Designing an antibody Fv against a Bacteroidota cold-shock protein

The starting design is an antibody Fv that sits against the strands of a cold-shock protein from Bacteroidota. The poses and effects described here are unverified predictions from a structural model, not measurements. Numbering runs sequentially along each chain.

Target: MRKGTVIAYNTKIGHGIIKDTNNQKIKFHLESKEQVSRLDFVQFDIAFVNGSLRAVDVSKIHDSEVISLK

Starting design: VH: EVQLVESGGGVVQPGGSLRLSCVASGFTFSGSAMNWVRQAPGKGLEWVAFVSNDGDNKYYAESVRGRFTISRDDSKNTVFLQMDSLRPEDTAIYYCAKKIPPTRRRPYGNHLEHWGQGTLVTVSS VL: QSALTQPASVSGSPGQSITISCTGTSSDIGRRNFVSWYRQHPGEAPKAIIFDVSKRASGISNRFSGSKFGNTASLTISGLQAEDEADYYCAATYGGIEILFGGGTKVTVL

Computed backbone of the complex, before any changes:
């Protein structure tokens, strides 16, 4: 799976932006709006939704699995 | 009919630069993600670069990251590959390839639906 | 790893069936159905044959079929014909974007 950091997250609507290890900004949406916070390390996949890139299967990376971030 | 026509290949010395172009026709270019794939003489295929349909997201193979830049100009139906700091191992035929459009049943993957004929890049002293 | 594993060559007689294997890992082939197959005749560009493990590209004969089991994808060509003589590449998408190709398989029709 891909890895990145949540750089923006709106807890009211569950929309956010991940910055991946390639400095790409990818939008995501979580139905459980409290699963992540800004600055959390996450893993995810990319899907193509209406021709746009979206992060899917977003989940928080716990301490034991944190990869060196730049 | 979908057509992809690459150009800009040639012979260049190590450390040199080239800019490849790929002109597209027969589909809605602005709705399609585009890729570059290369093939060294007598060798297999190697994915090089990707640009999203809106141009906002660009990904590179590790072997070229920092040296190559993919871009697109939708007003000209053209995708580009700027190649800097060229090395002998960059010698290859460079193909432009169009990603298959996503659907509700196929929202994942970077599958290459159509390919151009390729343009040859030779990097030698 | 940087490449998927394919046999270097496979041969068969006209009318026979052959199968080309493509072995990767859980991160490229096993976890998702991100497998595609491409055919390349000598001196020509690659042409898409199969997407999503088993979906034939437009204009591709039903003699071509694809499958996956575990970390191995397979392309089967039934009713082998002379025009099937070509190089065949499998590919998997990593993380939704990056493409990892197999080393290629040369199919020879005897």

Heavy-chain Phe50, Lys99 and Pro102 and light-chain Ile97 gather around target Phe48, whose backbone pairs with that of heavy-chain Pro107. Heavy-chain Asn57, Lys58 and Tyr59 meet a polar patch around target Asp20 and Gln24. Light-chain Arg32 forms salt bridges with target Asp45 and Asp57, and light-chain Glu98 with target Arg2.

The first mutant, heavy-chain Lys99Phe and Pro102Ile with light-chain Gly96Trp and Ile97Asp, loses much of its predicted affinity. All the original residues touch target Phe48, Gly96 only lightly, and the model cannot place the mutant reliably. Added bulk and a charge beside the ring may be responsible, but the edits cannot be separated.

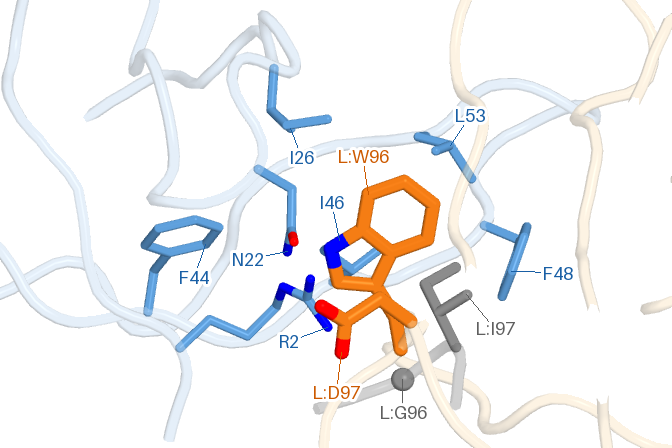
Light-chain Ile97Asp and Gly96Trp laid onto the earlier pose near target Ile46 and Phe48, with old side chains gray, new ones orange and target residues blue. Dashes in these pictures mark polar contacts in a single prediction; some don't hold up in repeat predictions, and the text doesn't count them.

Per the model, heavy-chain Asn53Leu moves binding upward. The asparagine lies against target Gly51 and hydrogen-bonds to its backbone; leucine keeps only the packing. Glycine leaves its backbone accessible, and covering it with a nonpolar side chain may be worth more than the hydrogen bond. This becomes the best design so far.

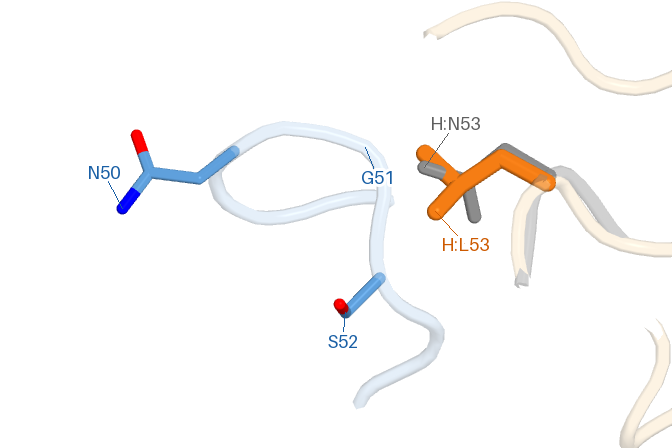
Heavy-chain Asn53Leu beside target Asn50, Gly51 and Ser52.

With heavy-chain Lys58Asn and Tyr59Ile, the binder is predicted to hold the target far more loosely. Lys58 bonds to target Gln24 through its backbone, while Tyr59 bonds to target Asp20 and rests against Arg2, Asn22 and Gln24. No dependable pose emerges. Losing the tyrosine's ring and hydroxyl is the likelier cause, since asparagine can still offer a backbone bond.

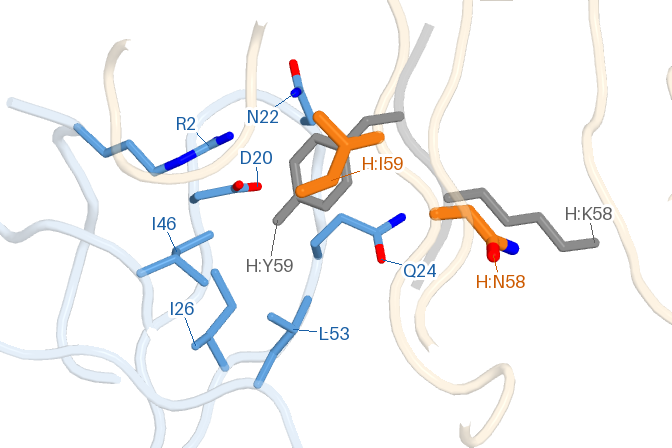
Heavy-chain Tyr59Ile and Lys58Asn near target Asp20, Asn22 and Gln24.

For heavy-chain Phe50Leu with Tyr108His, the takeaway is that modelled binding deteriorates sharply. Leu50 keeps target Phe48 but loses target Leu53, and His108 trades target Ala47 for packing and backbone pairing with Phe48. Heavy-chain Asn57 and Tyr59 lose their hydrogen bonds to target Gln24 and Asp20, which new packing elsewhere apparently cannot offset.

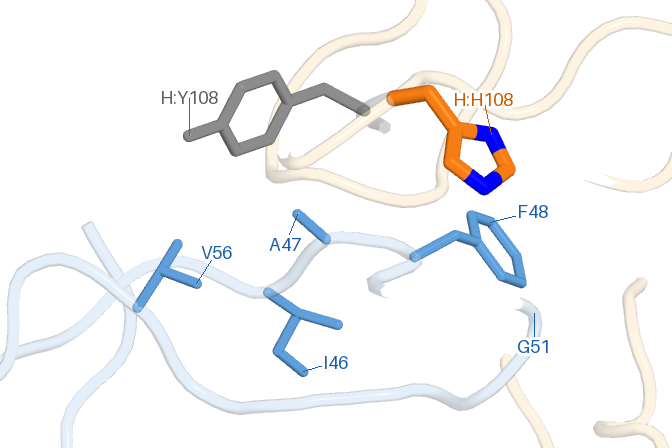
Heavy-chain Tyr108His near target Ala47, Phe48 and Val56.

Predicted binding after heavy-chain Phe50Trp and Pro102Thr is far worse than that of the best design so far. Phe50 spans target Phe48 and Leu53, and Pro102 also touches Phe48. The mutant's placement is uncertain; the larger ring may crowd the site, or threonine may loosen the loop.

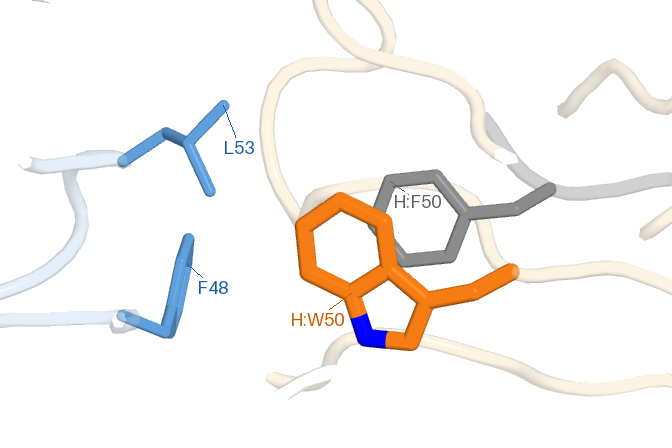
Heavy-chain Phe50Trp beside target Phe48 and Leu53.

The mutant combining heavy-chain Tyr59Val and Lys99Phe with light-chain Arg31His and Ile97Gln loses substantial predicted affinity. It has no reliable pose. The edits remove the tyrosine's bond to target Asp20, the arginine's salt bridges to target Asp45 and Asp57, and nonpolar cover for target Ile46 and Phe48, so several causes are plausible.

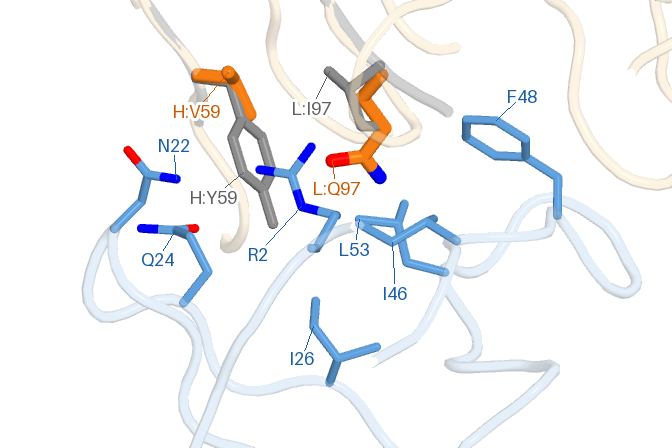
Heavy-chain Tyr59Val and light-chain Ile97Gln laid onto the earlier pose near target Gln24, Ile46 and Phe48.

Heavy-chain Arg106Asp sends computed binding steeply downward. The arginine has no lasting contact with the target, and the model cannot settle on a pose for the mutant, so contacts do not explain the result.

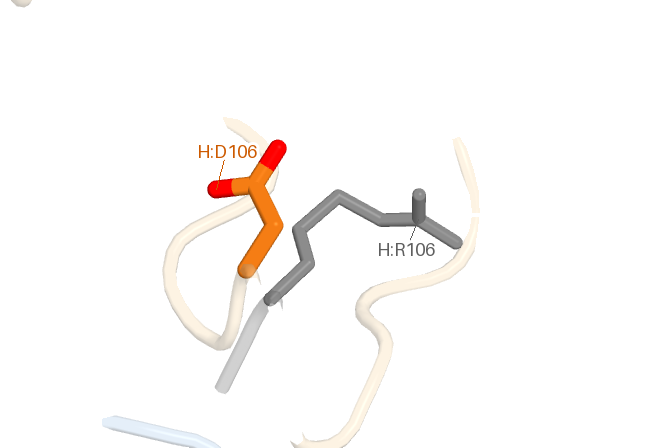
Heavy-chain Arg106Asp, with no target residue close enough to be drawn.

Carrying heavy-chain Leu53Val and Tyr108His, the binder is expected to bind much more loosely. The original side chains lie against target Gly51 and Ala47 respectively, and the mutant is not placed convincingly. Both replacements are smaller and may cover less surface.

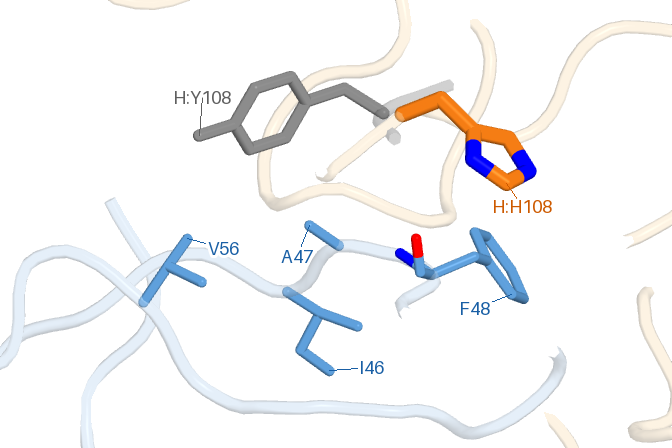
Heavy-chain Tyr108His near target Ile46, Ala47 and Phe48.

Light-chain Ile97Tyr makes predicted binding deteriorate severely. Isoleucine fits against target Ile46 and Phe48, whereas tyrosine yields no trustworthy pose. Together with the earlier mutants containing aspartate and glutamine here, this suggests a spot suited to a compact, nonpolar side chain.

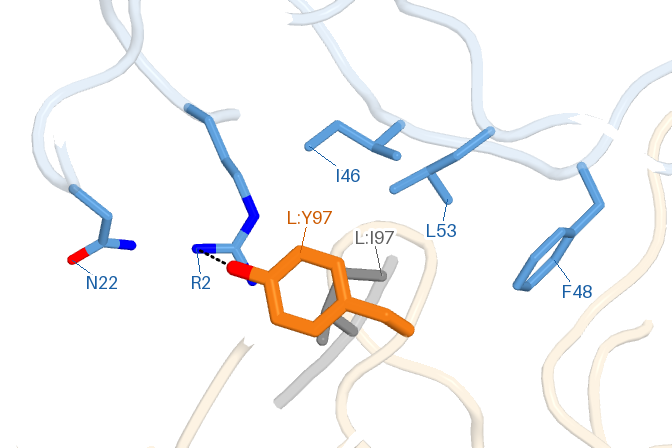
Light-chain Ile97Tyr beside target Ile46, Phe48 and Leu53.

Modelled binding after heavy-chain Lys58Gln and Lys99Ile is better than that of the best design so far. Gln58 keeps the backbone bond to target Gln24, and Ile99 keeps the contact with target Phe48. Heavy-chain Ser52 and light-chain Ile97 now also reach target Leu53. An uncharged side chain may suit the phenyl ring better than lysine, though neither edit is tested alone. Both are carried forward.

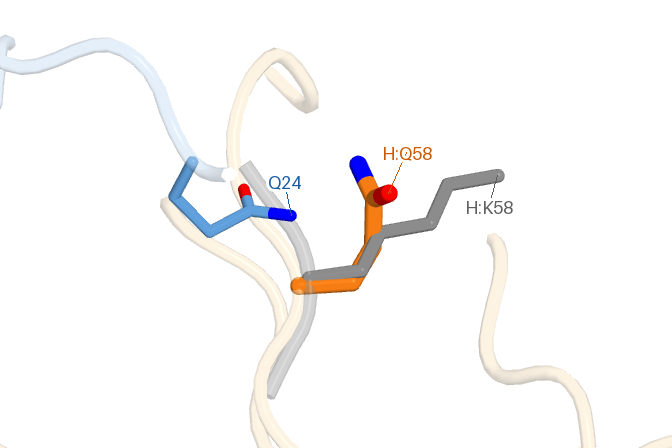
Heavy-chain Lys58Gln beside target Gln24.

The mutant with heavy-chain Phe50Leu, Asp56Tyr and Gly109Val and light-chain Arg32Asn suffers a large loss of predicted affinity. Its pose is unresolved. Asp56 and Gly109 only graze target Gln24 and Phe48, so larger residues may not fit. The edits also remove Phe50's ring from the nonpolar patch and Arg32's charge from beside target Asp45 and Asp57.

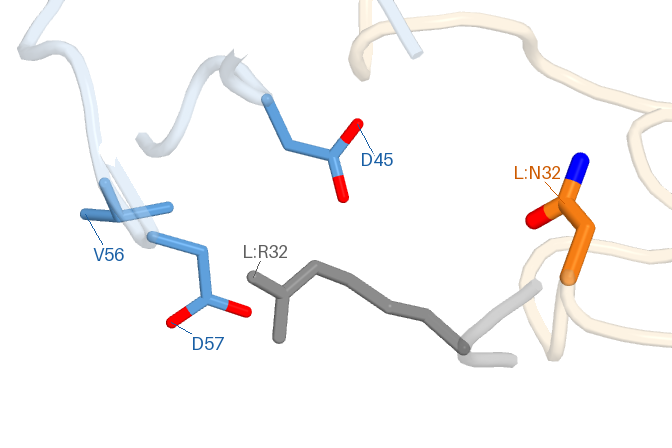
Light-chain Arg32Asn laid onto the earlier pose near target Asp45, Val56 and Asp57.

In the model, heavy-chain Phe50Trp, Ser52Phe, Leu53Ser and Gln58His move binding far downward. Trp50 keeps target Leu53 but loses Phe48, which Phe52 now touches. Ser53 lets go of target Gly51, while His58 retains the backbone bond to target Gln24. Heavy-chain Asn57 loses its bonds to target Gln24 and Lys25, perhaps because the larger rings displace the loop.

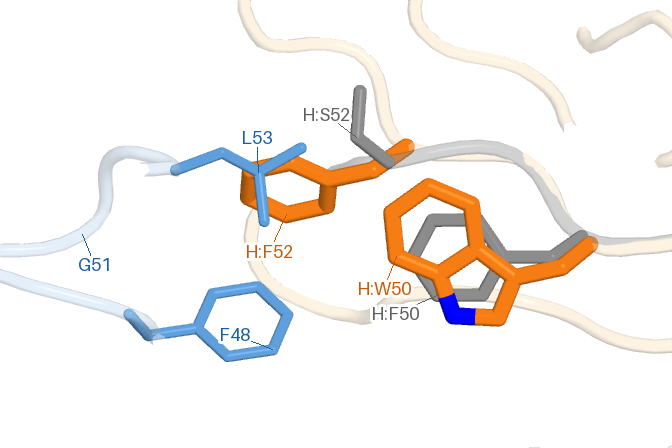
Heavy-chain Ser52Phe and Phe50Trp near target Phe48, Gly51 and Leu53.

Once heavy-chain Pro101Val, Thr103Arg and Arg106Asp and light-chain Phe34Asp are made, the binder is predicted to bind more tightly. Asp106 now lies against target Phe48, Val49 and Asn50 and hydrogen-bonds to the backbone of Asn50 and Gly51, a good match for a carboxylate. Heavy-chain positions 101 and 103 have no steady contact before or after, and light-chain position 34 loses target Asp45. Heavy-chain Pro102 and Pro107 release target Phe48, and Tyr59 releases target Arg2.

Arg106Asp alone fared badly on an earlier design, so its new role probably depends on the other changes, perhaps through a reshaped CDR-H3. All four edits are carried forward.

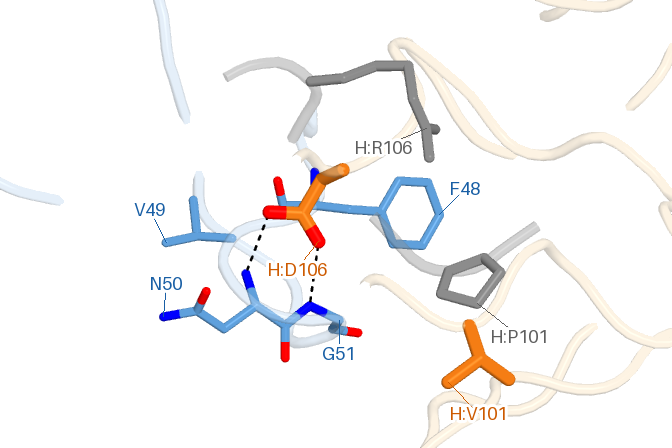
Heavy-chain Arg106Asp and Pro101Val near target Phe48, Val49, Asn50 and Gly51, with the old binder laid onto the new pose.

The takeaway for light-chain Arg31Gly with Arg32Gln is a steep deterioration in computed binding. Both arginines form salt bridges with target Asp45, and Arg31 also touches target Met1; neither replacement holds a contact. Heavy-chain Asp106 loses part of its grip too. Positive charge here appears to help anchor the binder.

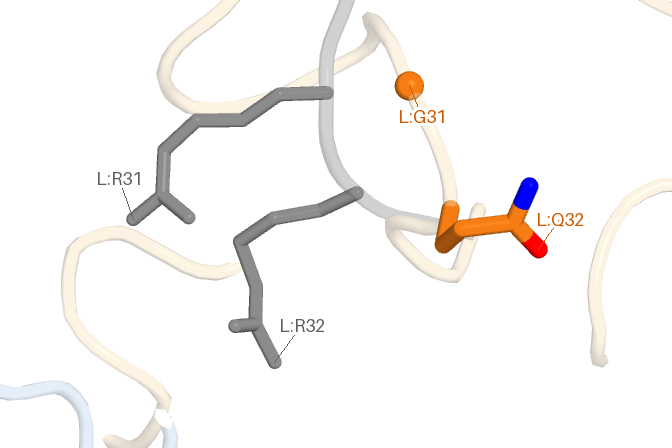
Light-chain Arg32Gln and Arg31Gly, with the old binder laid onto the new pose and no target residue close enough to be drawn.

Expected binding after light-chain Gly95Lys is much worse than that of the best design so far. Glycine pairs backbone to backbone with target Ile46. Lysine instead touches target Arg2 and bonds to it through its own backbone, while heavy-chain Asp106 loses its packing with target Phe48 and Val49. A side chain here may prevent the close approach to the strand.

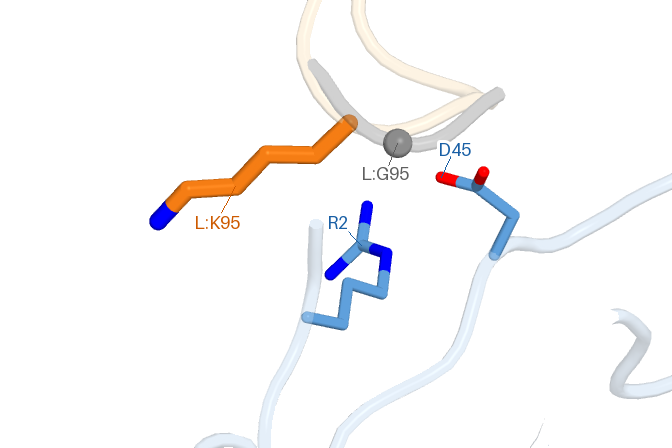
Light-chain Gly95Lys near target Arg2 and Asp45.

The light-chain Gly95Asn mutant also loses much predicted affinity. It gives up the pairing with target Ile46 and bonds to target Met1 and Arg2, which light-chain Tyr94 no longer does. A smaller, neutral residue failing too suggests that the problem is having a side chain at all.

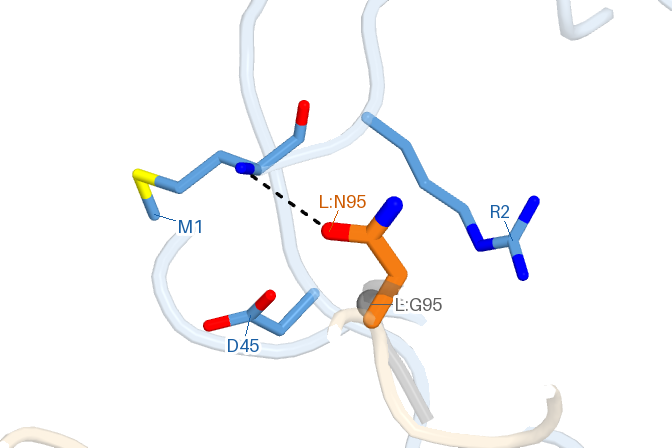
Light-chain Gly95Asn near target Met1, Arg2 and Asp45.

According to the model, heavy-chain Asn57Lys pushes binding strongly downward. Lysine keeps the contact with target Leu53 and the bond to the backbone of target Lys25, and adds packing with target Gln24 and Ile26. It loses asparagine's hydrogen bond to Gln24, suggesting that the short amide matters more than extra contact.

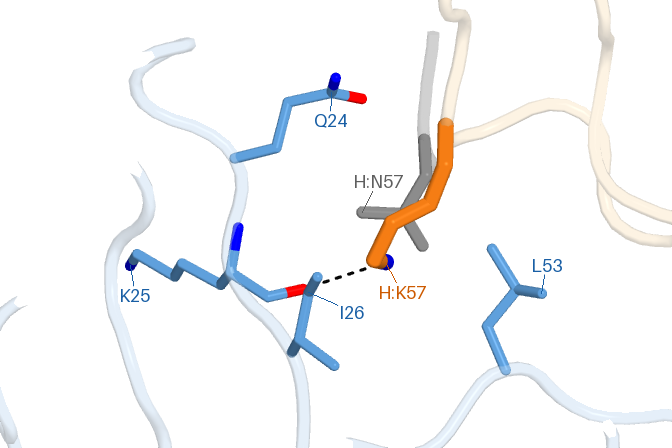
Heavy-chain Asn57Lys beside target Gln24, Lys25, Ile26 and Leu53.

The best design overall carries heavy-chain Asn53Leu, Lys58Gln, Lys99Ile, Pro101Val, Thr103Arg and Arg106Asp, plus light-chain Phe34Asp. It is predicted to bind far better than the start, with a confidently modelled interface.

Final design: VH: EVQLVESGGGVVQPGGSLRLSCVASGFTFSGSAMNWVRQAPGKGLEWVAFVSLDGDNQYYAESVRGRFTISRDDSKNTVFLQMDSLRPEDTAIYYCAKIIVPRRRDPYGNHLEHWGQGTLVTVSS VL: QSALTQPASVSGSPGQSITISCTGTSSDIGRRNDVSWYRQHPGEAPKAIIFDVSKRASGISNRFSGSKFGNTASLTISGLQAEDEADYYCAATYGGIEILFGGGTKVTVL

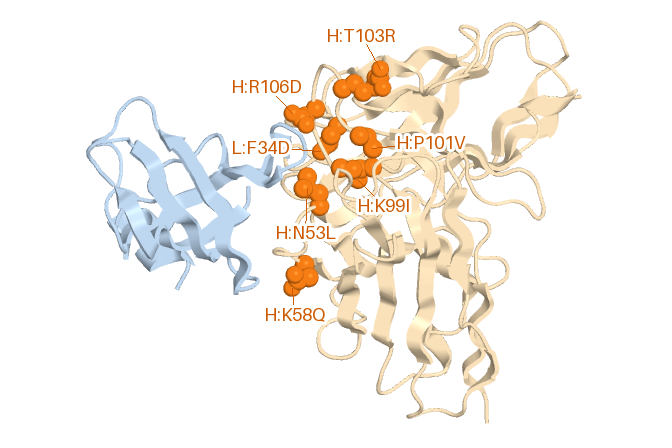
The whole final complex, with the target pale blue, the binder pale orange and side chains that differ from the start as orange spheres.

Against this target, the predictions favor close-fitting nonpolar cover for Ile46, Phe48 and Leu53, supplied by heavy-chain Phe50 and Ile99 and light-chain Ile97, with heavy-chain Leu53 over target Gly51. Around that core, they favor an amide at heavy-chain 57 for target Gln24, tyrosine at heavy-chain 59 for target Asp20, and arginines at light-chain 31 and 32 for target Asp45. Light-chain Glu98 complements target Arg2, though it is never varied. Aspartate at heavy-chain 106 suits the backbone of target Asn50 and Gly51, but is favored only alongside the accompanying edits.

The predictions disfavor a side chain at light-chain 95, tyrosine at light-chain 97, lysine at heavy-chain 57, and removing the light-chain arginine pair. Less certainly, since the evidence comes from combined edits, they argue against resizing heavy-chain Phe50, replacing heavy-chain Tyr59 or Tyr108, and crowding target Phe48 with more aromatic rings.